The starting design is a 70-residue minibinder that lays its second and third helices across the strands and loops of its target, a CopC domain-containing protein from Hyphomicrobiaceae.

Target sequence: MFIRTLALVMFCLFIGTSHAYAHAKMSKSSPAQGASVKAGLSEIQLGFSKPVRVMLVKVKNTDGKADVRAEFKPSKVFKTKFPFTVTPLAVGAHVVNWTSIAKDGHVMEGELLFKVVE

Starting binder: QEFSLESVLAILRQIEEEEEEGGEEPEEADEALMELFRRLQERGAPEEARQMVLQYLARRIRAEDEAESQ

Predicted structure:
Amino acid sequence: MFIRTLALVMFCLFIGTSHAYAHAKMSKSSPAQGASVKAGLSEIQLGFSKPVRVMLVKVKNTDGKADVRAEFKPSKVFKTKFPFTVTPLAVGAHVVNWTSIAKDGHVMEGELLFKVVE
Amino acid sequence: QEFSLESVLAILRQIEEEEEEGGEEPEEADEALMELFRRLQERGAPEEARQMVLQYLARRIRAEDEAESQ
Repeated sequence: MFIRTLALVMFCLFIGTSHAYAHAKMSKSSPAQGASVKAGLSEIQLGFSKPVRVMLVKVKNTDGKADVRAEFKPSKVFKTKFPFTVTPLAVGAHVVNWTSIAKDGHVMEGELLFKVVE
Repeated sequence: QEFSLESVLAILRQIEEEEEEGGEEPEEADEALMELFRRLQERGAPEEARQMVLQYLARRIRAEDEAESQ
């Protein structure tokens, strides 16, 4: 009885800690999450709470359903800030989908949403 | 250049085999993987192929982190 009870408690603790584990989150960005910015934006910066390697970014104008060209190479180093160049953004809603790898090898994905206005 | 899932698997196996045989330095394998990932993005390769390379890189990073904690 004691051995089964101890094993169950140890198992629950492992499950709980695994689900609560969070390596890095996107923190500050430019444009800020949910912001409106004026036309002519040519640079985006992703910021993270801990060092990561951003491997992929994709930028879309969701109103026009067209891909936006972004100048981004997969990162070879862990850092918290990732500026990259985009072609001048048209008016409309935009999404940046990003993929990163944390130092412990955890892969994380997320998105930055913003609008471009006149 | 067209990329299929099968061709990417073959490239990954070749990189792994060359590194295990001691024929390539780890830095050379890392450069090959980064270049492969970049080309898959540029050429519009299948999502599964990009995910394979990404997961392979992630495993290498995890292994490196574990070795550093020794």

All structures and binding effects described here come from computation, not from measurement.

On the binder's helix 2, Met34 and Phe37 rest against target Met55 and Pro74, while Glu31 forms a salt bridge with target Lys76. On helix 3, Leu54, Ala58 and Ile61 line up over target Ile101, and Arg50 lies near another positive charge, target Lys58. This design is the first baseline, meaning the best design so far, from which each variant is made and against which it is judged.

## Variant 1

What happens when helix 3 takes p.Arg50Val and p.Leu54Phe?

Prediction: The modelled interface deteriorates sharply, and no reliable pose emerges. Binder Leu54 normally nestles among target Met55, Thr99, Ile101 and Val107. A rigid ring may be too bulky there, though its effect cannot be separated from that of valine, a poor helix former.

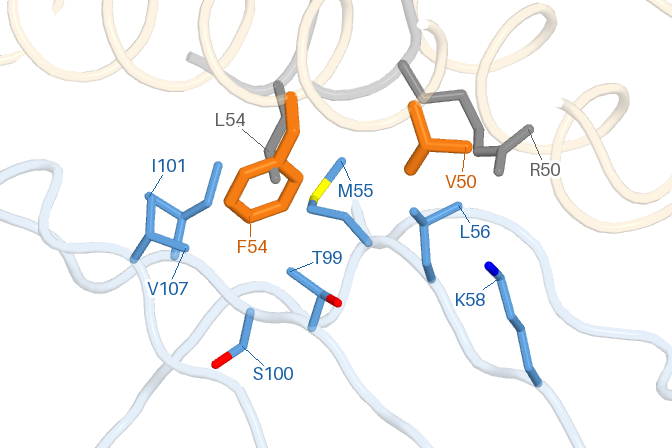
Edits p.Arg50Val and p.Leu54Phe near target Met55, Lys58 and Ile101, with old side chains gray, new ones orange and target residues blue. The close-ups each come from a single predicted structure, whose polar contacts are dashed; the text follows the consensus of the predictions, so the two can differ.

## Variant 2

How does the binder respond to p.Arg38Glu and p.Ile61Lys?

Prediction: It is expected to bind far worse and cannot be placed with confidence. In the baseline, Arg38 touches target Pro74, and Ile61 sits among target Arg53, Phe78, Ile101 and Lys103. Lysine plausibly clashes with those positive neighbours, although the charge reversal at 38 may also hurt.

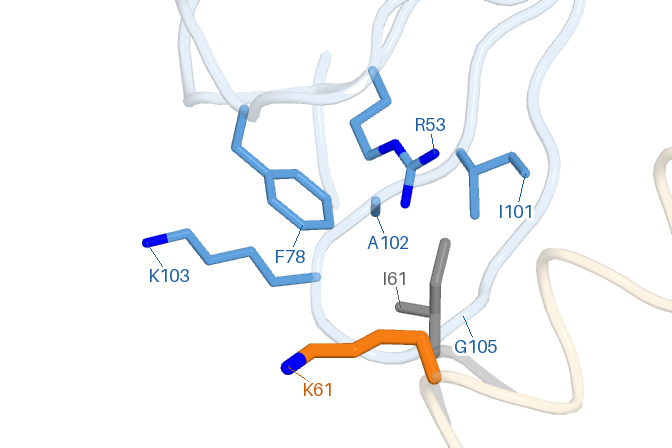
Edit p.Ile61Lys, overlaid on the earlier pose, near target Arg53, Phe78, Ile101 and Lys103.

## Variant 3

What follows from p.Arg50Leu and p.Arg62Lys, both on helix 3?

Prediction: The modelled interface improves, and both edits enter the baseline. Leu50 makes no lasting contact, and Lys62, like the arginine, only grazes target Asp104 and Gly105. Elsewhere, binder Glu47 gains a salt bridge to target Lys58, and binder Leu57 meets target Met55 and Ile101. Removing a positive charge near that lysine may help in this setting, but neither edit is tested alone.

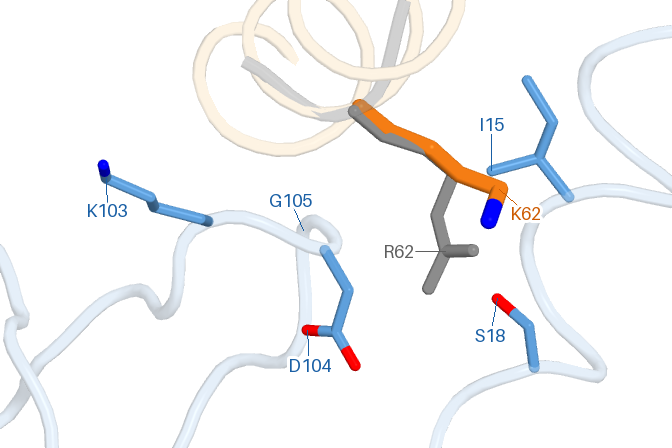
Edit p.Arg62Lys near target Asp104 and Gly105, with the old binder overlaid on the new pose.

## Variant 4

Where do p.Gln51Arg and p.Ala58Tyr lead?

Prediction: Binding is predicted to be much worse, with no dependable pose. Binder Gln51 only brushes target Glu109, whereas Ala58 directly faces target Ile101. That close approach probably leaves too little room for tyrosine.

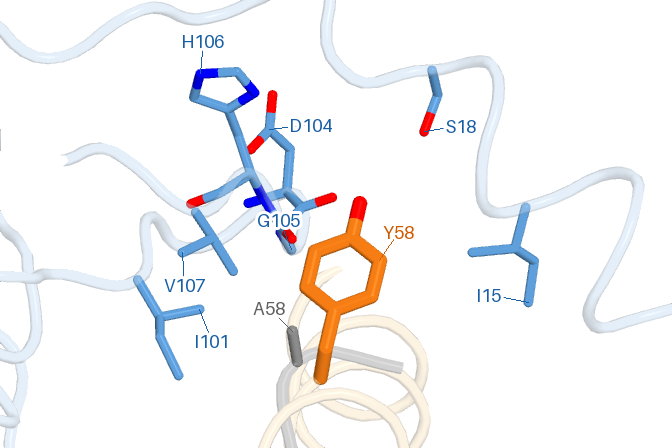
Edit p.Ala58Tyr, overlaid on the earlier pose, near target Ile101, Gly105 and Val107.

## Variant 5

What do two aromatic edits, p.Gln55Trp and p.Arg59Phe, do on helix 3?

Prediction: Modelled binding stays about level, so neither is kept. Trp55 leans on target Val107, which glutamine hardly reaches, and Phe59 finds a new partner in target Leu8. The binder also moves, gaining a hydrogen bond from its Glu16 to target Thr5 while its Asp65 leaves target Lys103. Extra contacts need not add up to a better design.

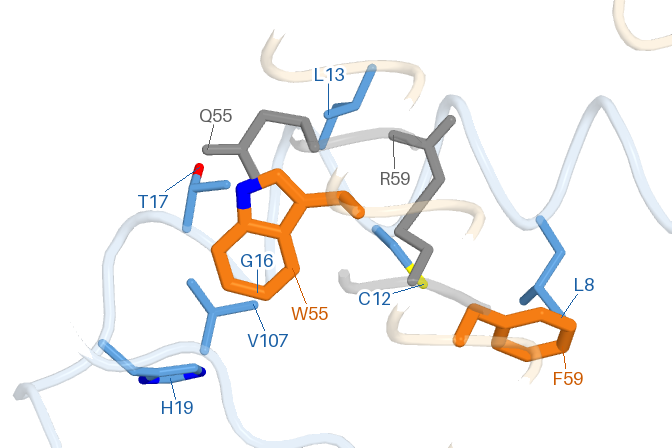
Edits p.Gln55Trp and p.Arg59Phe near target Leu8 and Val107.

## Variant 6

On helix 2, what comes of p.Met34Phe and p.Gln41Tyr?

Prediction: This variant is predicted to bind better and becomes the baseline. Phe34 keeps methionine's contacts with target Met55, Pro74 and Lys76 and adds Ser75. Where Gln41 meets only target Leu56, Tyr41 also reaches target Phe72 and Pro74 and hydrogen-bonds to the backbone of target Val57. Rings seem to suit this largely nonpolar patch, though the credit belongs to the pair.

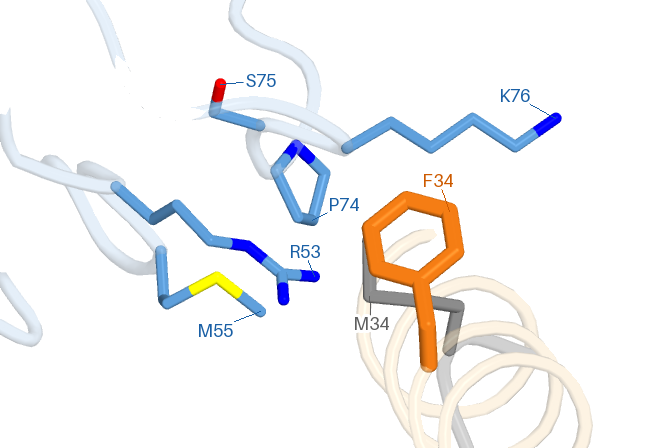
Edit p.Met34Phe near target Met55, Pro74, Ser75 and Lys76.

## Variant 7

How do p.Phe37Asn and p.Gln55Glu fare?

Prediction: The modelled interface deteriorates. Binder Phe37 covers target Met55, Leu56 and Pro74, but asparagine retains only Met55, and neighbouring Phe34 slips from the target's Pro74 loop toward Arg53 and Ile101. Glu55 gives up a faint contact with target Val107. The lost hydrophobic cover on helix 2 is the likelier cause.

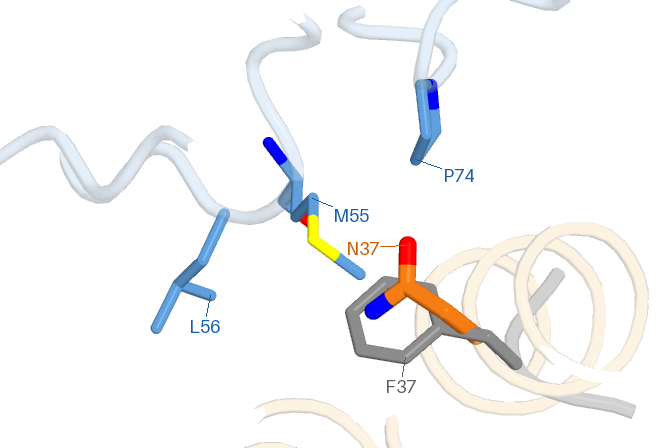
Edit p.Phe37Asn near target Met55, Leu56 and Pro74.

## Variant 8

What about the adjacent edits p.Leu50Ala and p.Gln51Arg?

Prediction: Computed binding is essentially unchanged, and the baseline stands. Ala50 loses leucine's contact with target Leu56. Arg51 takes it up and turns glutamine's glancing approaches into a hydrogen bond with target Thr99 and a salt bridge with target Glu109. Binder Ile61 meanwhile leaves target Lys103, so gains and losses may cancel. Tolerance of Arg51 here points to Tyr58 as the trouble in variant 4.

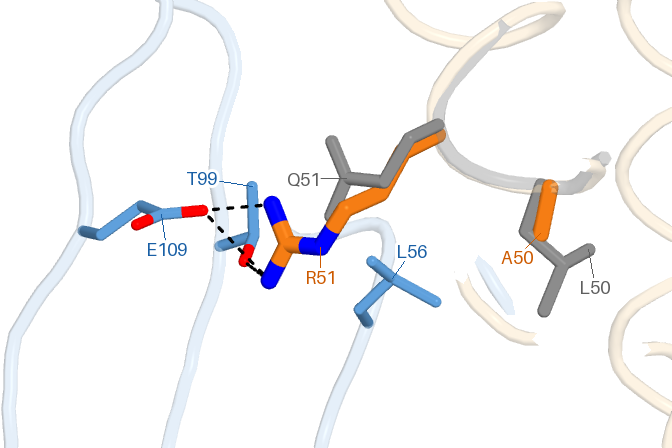
Edits p.Leu50Ala and p.Gln51Arg near target Leu56, Thr99 and Glu109.

## Variant 9

Toward the end of helix 3, what does p.Asp65His do?

Prediction: The modelled interface neither improves nor deteriorates appreciably, so aspartate stays. Asp65 lies against target Lys103 and Asp104, while histidine touches only the latter. Binder Tyr41 also loses its hydrogen bond to the target backbone, which suggests that this bond alone is not decisive.

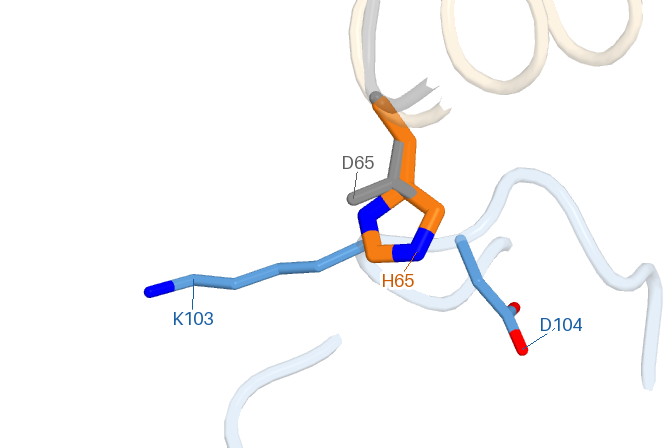
Edit p.Asp65His near target Lys103 and Asp104.

## Variant 10

What should we expect from p.Leu57Val and p.Glu64Leu?

Prediction: The variant is predicted to bind about as well and is set aside. The smaller Val57 still reaches target Ile101, and position 64 has no stable partner before or after. New contacts elsewhere, including a salt bridge from binder Asp30 to target Arg53, bring no net benefit.

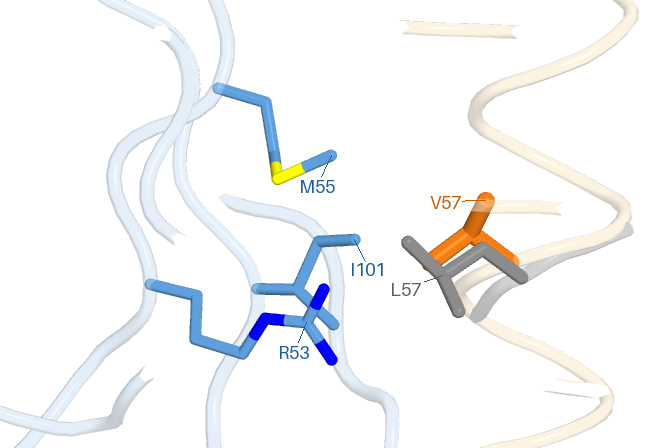
Edit p.Leu57Val near target Arg53, Met55 and Ile101.

## Variant 11

And if p.Glu64Leu is paired with p.Arg60Leu?

Prediction: The modelled interface improves, and both leucines join the baseline. Neither helix 3 position holds a persistent target contact, before or after. Binder Asp30 again pairs with target Arg53, but that also happens in variant 10 without a gain, so the contacts do not fully explain this result.

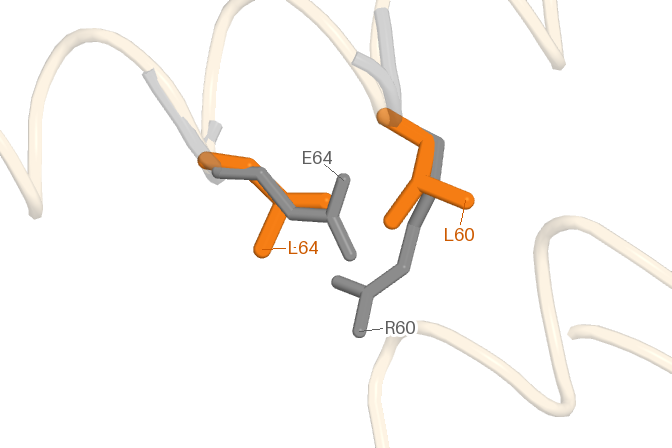
Edits p.Arg60Leu and p.Glu64Leu, with no target residue near enough to draw.

## Variant 12

How does helix 3 take p.Glu47Ser and p.Leu57Trp?

Prediction: Modelled binding becomes far worse. Ser47 forfeits the salt bridge to target Lys58. Trp57 keeps leucine's contacts with target Met55 and Ile101 and adds Arg53. Despite some gains elsewhere, binder Phe34 loses target Met55 and Ser75, and binder Leu54 loses target Val107. The large indole may displace its neighbours, compounding the loss of the charge pair.

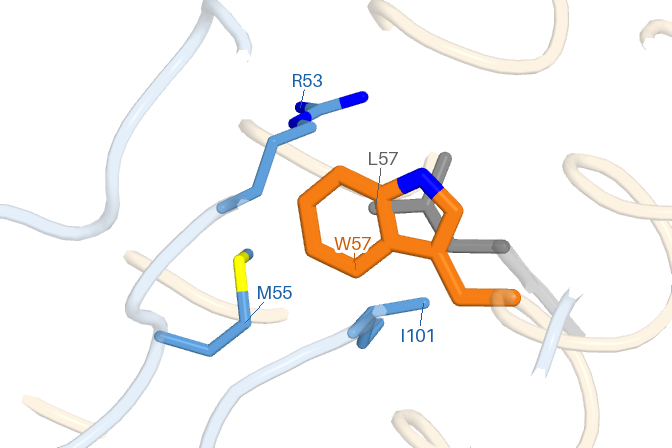
Edit p.Leu57Trp near target Arg53, Met55 and Ile101.

## Variant 13

What is the effect of two tyrosines, p.Asp30Tyr and p.Lys62Tyr?

Prediction: The modelled interface deteriorates greatly. On helix 2, Tyr30 trades the salt bridge with target Arg53 for a hydrogen bond and packing. Tyr62 presses against target Asp104 and Gly105, which lysine only skims, while binder Leu57 loses target Met55 and Ile101. Bulk at the rim may pry the hydrophobic centre apart.

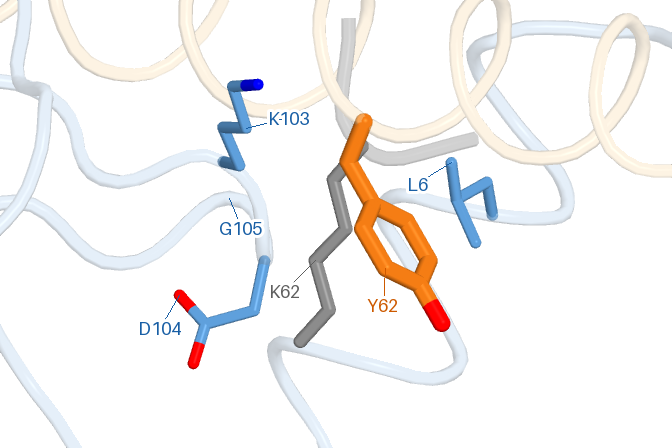
Edit p.Lys62Tyr near target Asp104 and Gly105, with the old binder overlaid on the new pose.

## Variant 14

What do p.Leu54His and p.Lys62Gln bring?

Prediction: The variant is predicted to bind far worse, and its placement is uncertain. Binder Lys62 is peripheral, but Leu54 lies on target Met55, Ile101 and Val107. A polar ring probably fits that greasy surface poorly, in both shape and chemistry.

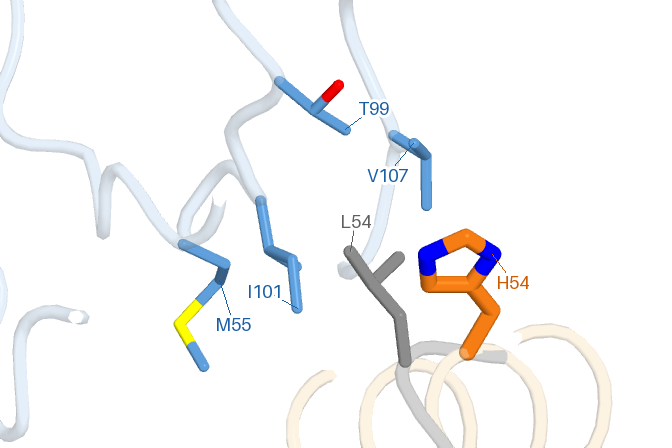
Edit p.Leu54His, overlaid on the earlier pose, near target Met55, Ile101 and Val107.

## Variant 15

How does the design fare with p.Phe37Met and p.Ile61Ala?

Prediction: Worse binding is expected. Met37 preserves the ring's contacts with target Met55 and Pro74 and also reaches Leu56. Ala61 keeps only faint contacts where isoleucine spans target Arg53, Phe78, Ile101, Lys103 and Gly105, and binder Leu57 loses its packing too. An underfilled site at 61 is the more plausible cause.

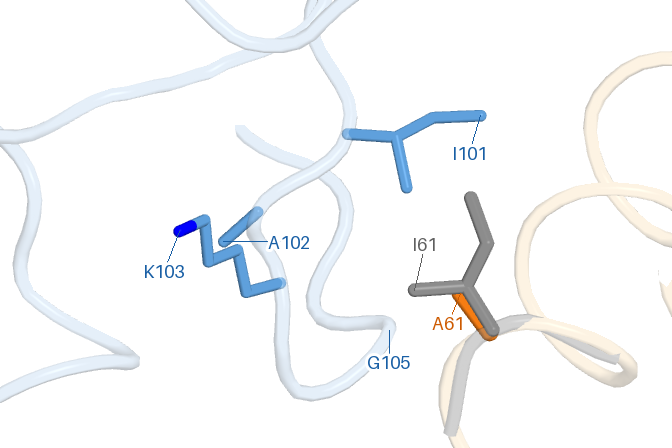
Edit p.Ile61Ala near target Ile101, Lys103 and Gly105, with the old binder overlaid on the new pose.

## Variant 16

What if p.Leu50Arg and p.Lys62Arg restore two original arginines?

Prediction: The modelled interface holds roughly steady, and the baseline keeps Leu50 and Lys62. Either way, position 50 merely grazes target Leu56, and position 62 the target's Asp104 loop. Binder Leu54 loses target Val107 at little apparent cost. Since this reverses variant 3, the value of those edits seems to depend on the surrounding design.

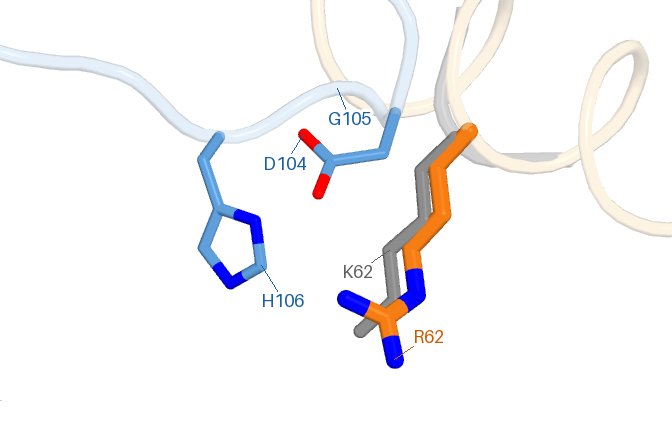
Edit p.Lys62Arg near target Asp104, Gly105 and His106.

## Variant 17

Back on helix 2, what results from p.Asp30Thr and p.Tyr41Ser?

Prediction: The modelled interface deteriorates severely. Thr30 drops the salt bridge to target Arg53. Ser41 retains target Pro74 but loses Leu56, Phe72 and the bond to the Val57 backbone. The binder repositions, and its Phe34 leaves the target's Pro74 loop. Losing two anchors at once probably lets the helix slide.

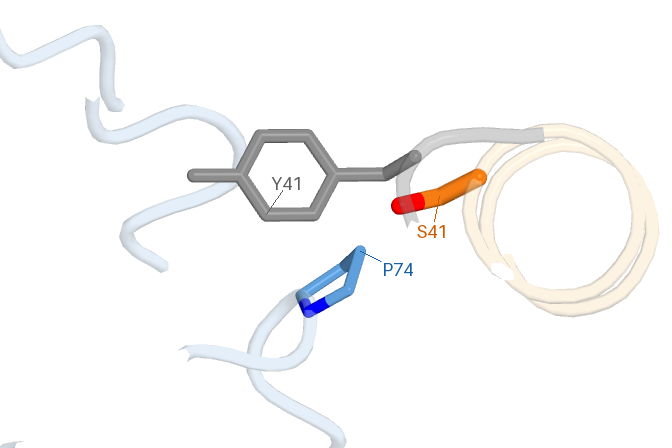
Edit p.Tyr41Ser near target Pro74, with the old binder overlaid on the new pose.

## Variant 18

In the loop between helices 1 and 2, what does p.Glu24Ile do?

Prediction: The design is predicted to bind better, and the edit is carried forward. Glu24 has no consistent partner, and Ile24 only brushes target Arg4. However, binder Glu16 now meets target Met1 and Phe2, hydrogen-bonding to the backbone of Met1. The benefit may be indirect, with the altered loop helping helix 1 engage the target's N-terminus.

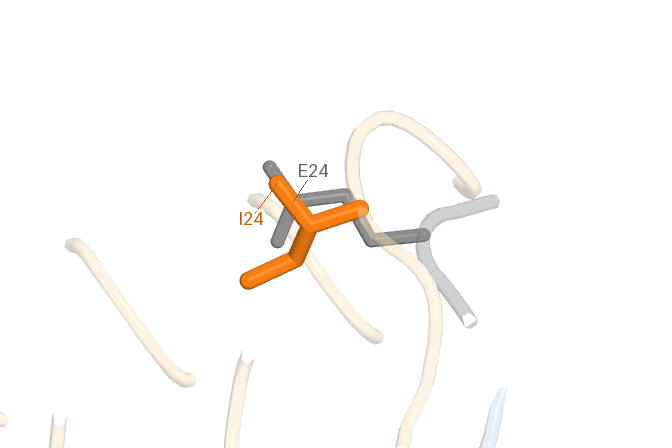
Edit p.Glu24Ile, with the old binder overlaid on the new pose and no target residue near enough to draw.

## Variant 19

What happens with p.Leu33Tyr and p.Leu54Phe?

Prediction: Much worse binding is predicted, without a trustworthy pose. Binder Leu33, on helix 2, scarcely reaches target Phe2, while Leu54 sits centrally on target Met55, Ile101 and Val107. Every variant with a ring at 54 loses its pose, suggesting a poor fit there, although each carries a second edit.

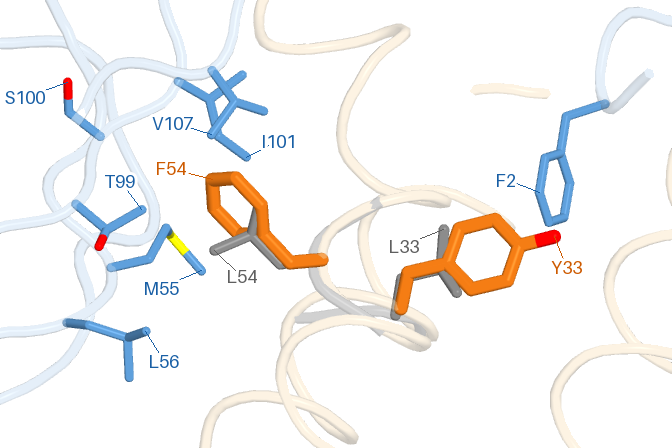
Edits p.Leu33Tyr and p.Leu54Phe, overlaid on the earlier pose, near target Phe2, Met55, Ile101 and Val107.

## What this target wants

The best design is variant 18, predicted to bind far better than the start and modelled with a confident interface. It carries p.Glu24Ile, p.Met34Phe, p.Gln41Tyr, p.Arg50Leu, p.Arg60Leu, p.Arg62Lys and p.Glu64Leu.

Final binder: QEFSLESVLAILRQIEEEEEEGGIEPEEADEALFELFRRLYERGAPEEALQMVLQYLARLIKALDEAESQ

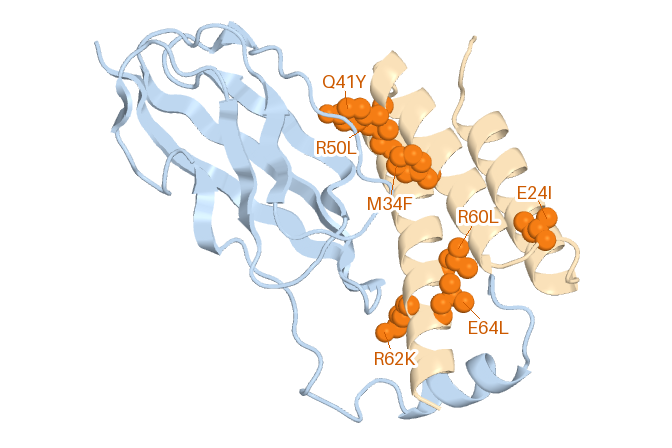
The final complex, with the target pale blue, the binder pale orange and side chains that differ from the start as orange spheres.

The predictions favor a closely fitted aliphatic centre on the binder's helix 3: Leu54, Leu57, a small Ala58 and Ile61, covering the surface around target Met55, Ile101 and Val107. On helix 2 they favor large hydrophobic side chains, with Phe34, Phe37 and Tyr41 spread over target Met55, Leu56 and the Pro74 loop.

Around this centre, the favored design sets acidic Asp30, Glu31 and Glu47 against target Arg53, Lys76 and Lys58, respectively. Isoleucine is preferred to glutamate at binder position 24, and in that design helix 1, Tyr56 and Leu60 gather around target Phe2. Binder positions 50, 51, 55, 59 and 65 appear more forgiving.

Because most edits come in pairs, the cautions are inferences. The predictions argue against rings at binder positions 54, 57 and 58, a charged or tiny residue at 61, small polar residues at 37 and 41, and giving up the salt bridges at 30 and 47. New contacts at the rim do not appear to make up for disturbed packing at the centre.